Designing an antibody Fv against a Micrococcales DUF1016 protein

A surface that mixes aromatic, aliphatic and charged side chains poses an awkward chemical problem: a binder has to cover the nonpolar groups without stripping water from polar ones that it cannot pair. The site considered here, formed by helices and an adjoining loop, was such a surface. It belonged to a DUF1016 N-terminal domain-containing protein from Micrococcales, and the sequence used may represent only one domain.

Target sequence: MNELAVPANYPAVLADLRKRVRQARARTQRQVNAELVGLYWSIGTTILTQQNTAGWGAGVVEQLAMDLRATFPDMRGLSRRNLLYMRAFAAAWPEANMHEVVQQPVARNPLGPRHHPSRQARHPR

Starting Fv: VH: QVQLVESGAEVKKPGSSVKVSCKASGGTLEKYVVSWVRQAPGRGLEWMGRFWPELDVANYAQNFPGRVTITADKSTSTVYMELRSLTSDDTAVYYCARSKLTPKGNVWGQGTMVTVSS VL: AIRMTQSPSTLSASVGDRVTITCRASQTIYKRLAWYQQKPGKAPKLLIYDASSLQSGVPSRFSGSGSGTEFTLTISSLQPDDFATYYCQQYYSILYPTFGQGTRLEIK

All structures and binding outcomes described here were predicted by a model, not measured. HC and LC mark the antibody's heavy and light chains, and numbering runs sequentially along each chain. Each step mutated the best design so far, called the reference, and was compared with it.

Step 1. LC p.Arg32Val / LC p.Tyr92Arg came out behind in the prediction. The pair removed a positive charge from CDR-L1 and put one in place of an aromatic ring in CDR-L3. Neither the starting Fv nor this variant could be placed reliably on the target, so contacts offered no explanation.

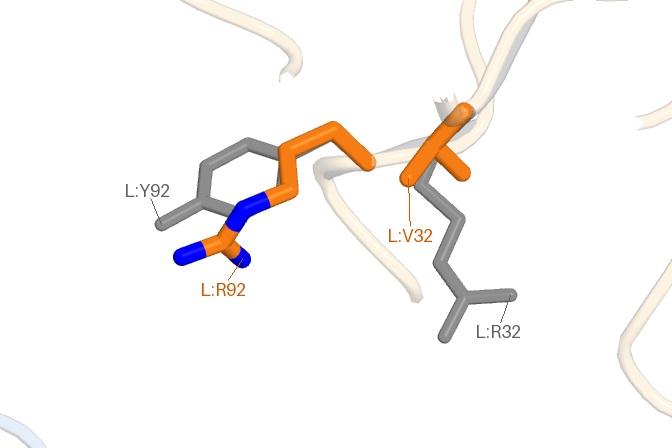
LC p.Arg32Val / LC p.Tyr92Arg, with the old binder laid onto the new pose, old side chains in gray and new ones in orange; target residues, blue in close-ups, are too distant to appear here. Throughout, dashed lines are the polar contacts of just the one model drawn; the text goes by what most predictions agree on, which may be fewer bonds.

Step 2. HC p.Glu30Tyr / LC p.Arg32Val was predicted to impair binding. Charged residues in CDR-H1 and CDR-L1 gave way to more hydrophobic ones, but the binding mode remained uncertain and the loss could not be traced to either.

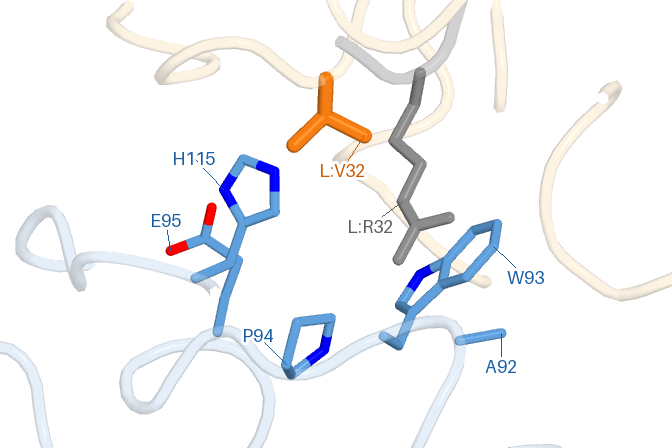
LC p.Arg32Val, shown with target Ala92, Trp93, Pro94 and Glu95.

Step 3. With LC p.Arg32Lys / LC p.Tyr92Lys / LC p.Leu95Tyr, the design fell behind in the prediction. CDR-L1 kept its charge, while CDR-L3 gained a lysine and had its tyrosine in a new place. Again there was no dependable pose to interpret.

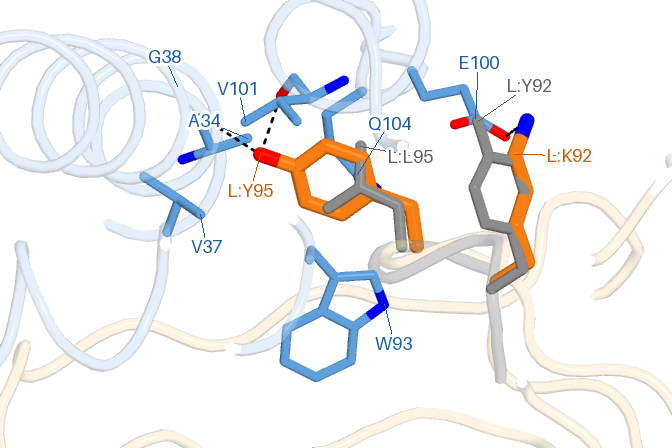
LC p.Tyr92Lys / LC p.Leu95Tyr, with the old binder laid onto the new pose near target Ala34, Val37, Trp93, Glu100 and Val101.

Step 4. HC p.Val57Ser / LC p.Tyr92Leu / LC p.Leu95Val also impaired predicted binding. All three side chains became smaller, and the Fv still had no well-defined position on the target. The starting sequence remained the reference.

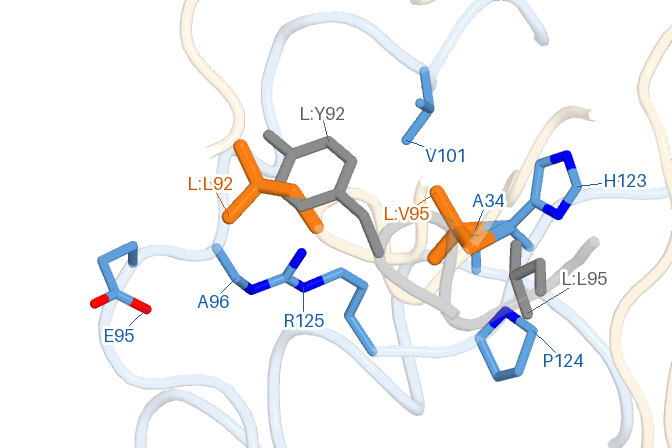
LC p.Tyr92Leu / LC p.Leu95Val, shown with target Ala34, Glu95, Ala96 and Val101.

Step 5. HC p.Glu30Asp / HC p.Trp52Phe / LC p.Tyr91His was predicted to improve binding and became the reference. A credible pose now emerged. HC Asp30 in CDR-H1 formed a salt bridge with target Arg81, HC Phe52 in CDR-H2 lay against target Phe89, and LC His91 in CDR-L3 made a backbone hydrogen bond to target Trp93. Each mutation reduced size while keeping acidic or aromatic character, which may have allowed a closer fit, though their separate contributions were unknown.

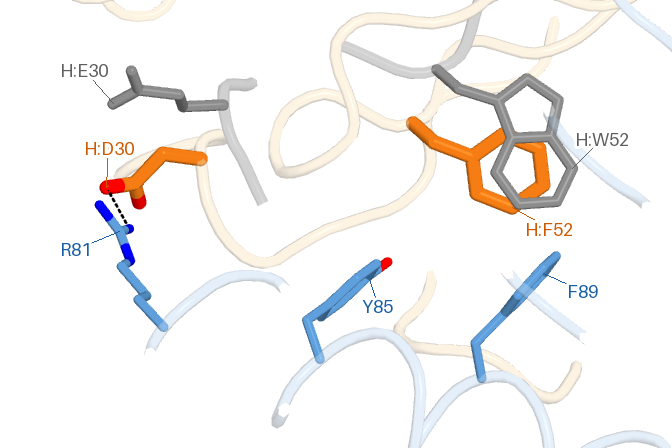
HC p.Glu30Asp / HC p.Trp52Phe, shown with target Arg81, Tyr85 and Phe89.

Step 6. HC p.Glu54Gln came out ahead in the prediction and was kept. In CDR-H2, the glutamate had formed a salt bridge with target Arg81; the glutamine instead hydrogen-bonded to target Asn82, and both rested against target Tyr85. An amide can donate hydrogen bonds and costs less to bury than a carboxylate, which plausibly suited this spot. The pose also moved, bringing HC Phe52, Leu55 and Val57 against target Val37, Asn82 and Leu36, respectively. In exchange, HC Leu55 left target Phe89, HC Leu101 left target Ala92, and LC Tyr92 lost its hydrogen bond to target Glu100.

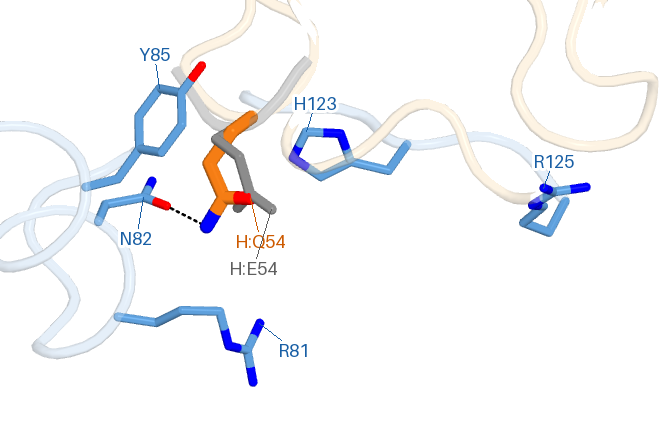
HC p.Glu54Gln, shown with target Arg81, Asn82 and Tyr85.

Step 7. The prediction put HC p.Gln54Thr / LC p.Arg32Ile behind the reference. Threonine still touched target Tyr85 but lost the hydrogen bond to Asn82, probably for lack of reach. LC Arg32 had lain against target Pro94 and formed a salt bridge with Glu95, whereas isoleucine found no lasting partner. Either loss could have accounted for the result, and new packing between LC His91 and target Trp93 in the shifted pose did not compensate.

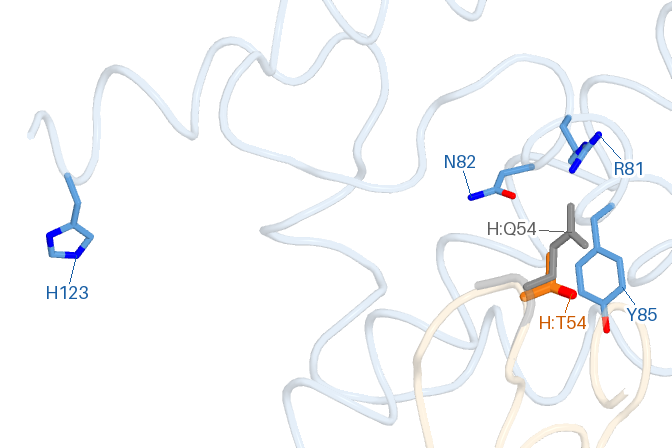
HC p.Gln54Thr, shown with target Arg81, Asn82 and Tyr85.

Step 8. HC p.Lys31Gly left predicted binding essentially unchanged and was not adopted. Lysine and glycine alike only grazed target Tyr85, suggesting that this CDR-H1 side chain contributed little at that stage. As the pose adjusted, HC Gln54 gained packing against target Arg81 and LC Ser93 lost a hydrogen bond to target Glu100.

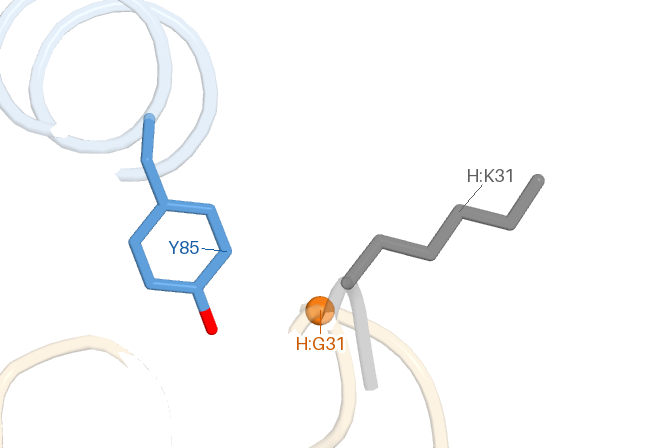
HC p.Lys31Gly, shown with target Tyr85.

Step 9. HC p.Asp30Leu / LC p.Ile94Thr was predicted to impair binding. HC Asp30 had no persistent contact in this reference, despite its earlier salt bridge, and leucine made none either. LC Ile94 in CDR-L3 had nestled among target Trp41, Phe89, Trp93 and Val101; threonine kept the aromatic contacts but lost Val101. The pose shifted, and HC Phe52 parted from target Val37. Placing a smaller, polar side chain in a hydrophobic cluster seemed the likelier cause, although it was not tested alone.

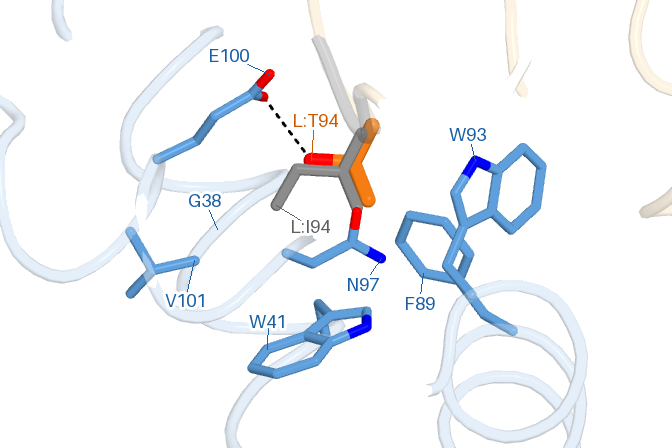
LC p.Ile94Thr, shown with target Trp41, Phe89, Trp93 and Val101.

Step 10. HC p.Leu55Ala / LC p.Leu95Tyr came out far behind in the prediction. HC Leu55 had contacted target Tyr40, Asn82, Tyr85 and Met86, while LC Leu95 had covered target Ala34, Val37 and Val101. With both replaced, the Fv could no longer be positioned with confidence. Alanine may have left a cavity, tyrosine may have been too bulky for its aliphatic patch, or both.

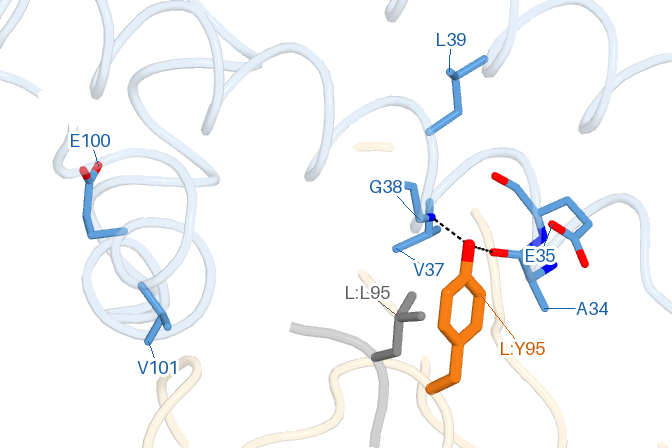
LC p.Leu95Tyr, shown with target Ala34, Val37, Gly38 and Val101.

Step 11. HC p.Pro53Lys / HC p.Asp56Ser finished about level with the reference in the prediction and was set aside. Neither CDR-H2 position engaged the target consistently before or after. That probably explained why a sizeable change in charge was tolerated, even though the pose moved.

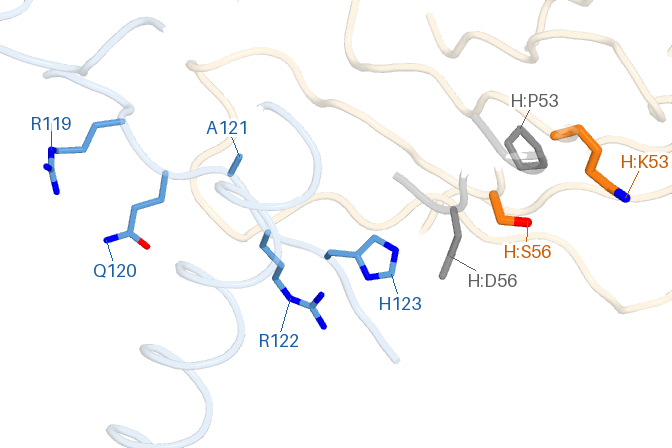
HC p.Pro53Lys / HC p.Asp56Ser, shown with target Arg119 through His123.

Step 12. Predicted binding was impaired by HC p.Phe52Leu / HC p.Asp56Ser / LC p.Tyr30His. HC Phe52 had spanned target Val37 and Phe89, whereas leucine met Tyr85 instead. HC Ser56 stayed out of steady contact, LC His30 preserved the tyrosine's packing against target Glu95, and LC Tyr96 gained contact with target Glu100. Loss of the ring beside target Phe89 was the most plausible explanation, but the combination did not isolate it.

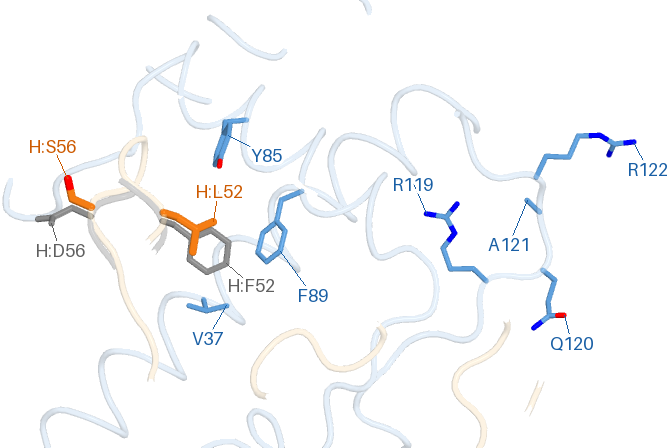
HC p.Phe52Leu / HC p.Asp56Ser, shown with target Val37, Tyr85, Phe89 and Arg119 through Arg122.

Step 13. HC p.Ser99Arg / LC p.Pro97Ser came out ahead in the prediction, and both mutations were carried forward. In CDR-H3, HC Ser99 had lacked a stable partner, but arginine reached target Trp93. Its long chain and flat, cationic head are well suited to an indole ring. LC position 97 made no regular contact in either form, although removing proline could have relaxed CDR-L3. LC Ile94 gained contact with target Val37 as HC Phe52 lost it, and HC Val57 left target Leu36. Either mutation could have contributed to the gain.

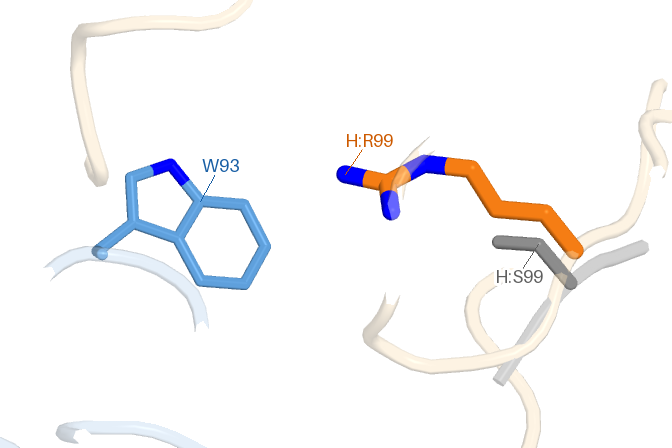
HC p.Ser99Arg, shown with target Trp93.

Step 14. HC p.Val33Ile / HC p.Pro53Tyr was predicted to improve binding and was retained. HC Val33 in CDR-H1 had only brushed target Tyr85, while the longer isoleucine packed against target Trp93. HC Tyr53, like the proline, held no steady contact. HC Lys31 gained packing and a backbone hydrogen bond with target Tyr85, and HC Phe52 recovered target Val37. Isoleucine's extra carbon offered a direct explanation, but an effect of replacing proline on loop shape could not be excluded.

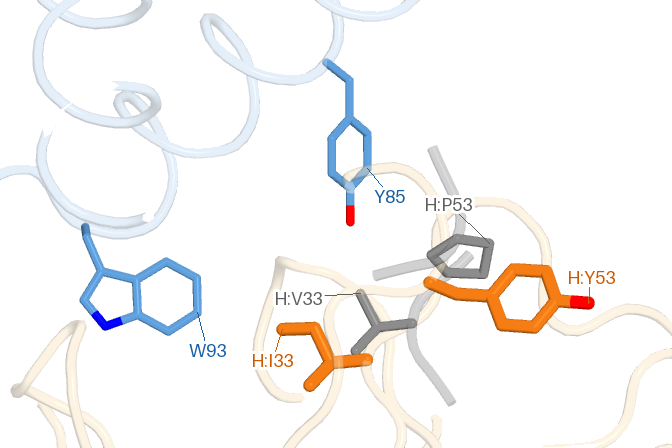
HC p.Val33Ile / HC p.Pro53Tyr, shown with target Tyr85 and Trp93.

The design from step 14 was the best overall, combining the mutations of steps 5, 6, 13 and 14. It came out far ahead of the starting Fv in the prediction and had a confidently modelled interface.

Final Fv: VH: QVQLVESGAEVKKPGSSVKVSCKASGGTLDKYIVSWVRQAPGRGLEWMGRFFYQLDVANYAQNFPGRVTITADKSTSTVYMELRSLTSDDTAVYYCARRKLTPKGNVWGQGTMVTVSS VL: AIRMTQSPSTLSASVGDRVTITCRASQTIYKRLAWYQQKPGKAPKLLIYDASSLQSGVPSRFSGSGSGTEFTLTISSLQPDDFATYYCQQHYSILYSTFGQGTRLEIK

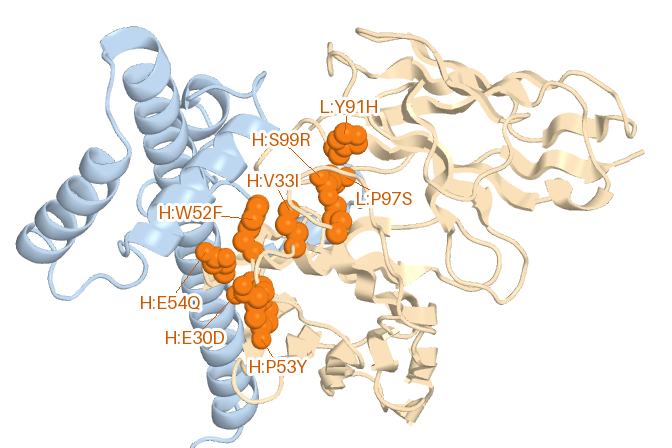
The final complex, with the target in pale blue, the binder in pale orange and side chains that differ from the start as orange spheres.

The predictions favored hydrophobic coverage of target Tyr85, Phe89 and Trp93, extending to Val37, Tyr40 and Val101. This came from an aromatic ring at HC Phe52 and branched aliphatic side chains at HC Ile33, Leu55, Val57 and Leu101 and LC Ile94 and Leu95. Target Trp93 was central, also making backbone hydrogen bonds with LC His91, Tyr92 and Ser93. HC Arg99 touched it when introduced, but was not among the final contacts.

Around that core, the predictions favored matched polar partners: a neutral amide at HC Gln54 for target Asn82, a positive charge at LC Arg32 for target Glu95, and a hydrogen bond from LC Ser93 to target Glu100. HC Asp30 paired with target Arg81 less consistently, and HC positions 31, 53 and 56 tolerated change in the backgrounds tested.

The predictions argued against glutamate or threonine at HC 54, losing the ring at HC 52, truncating HC Leu55, removing the charge at LC 32, making LC 94 polar and enlarging LC Leu95. Of these, only the preference for glutamine over glutamate rested on a single mutation; the rest were inferred from combinations.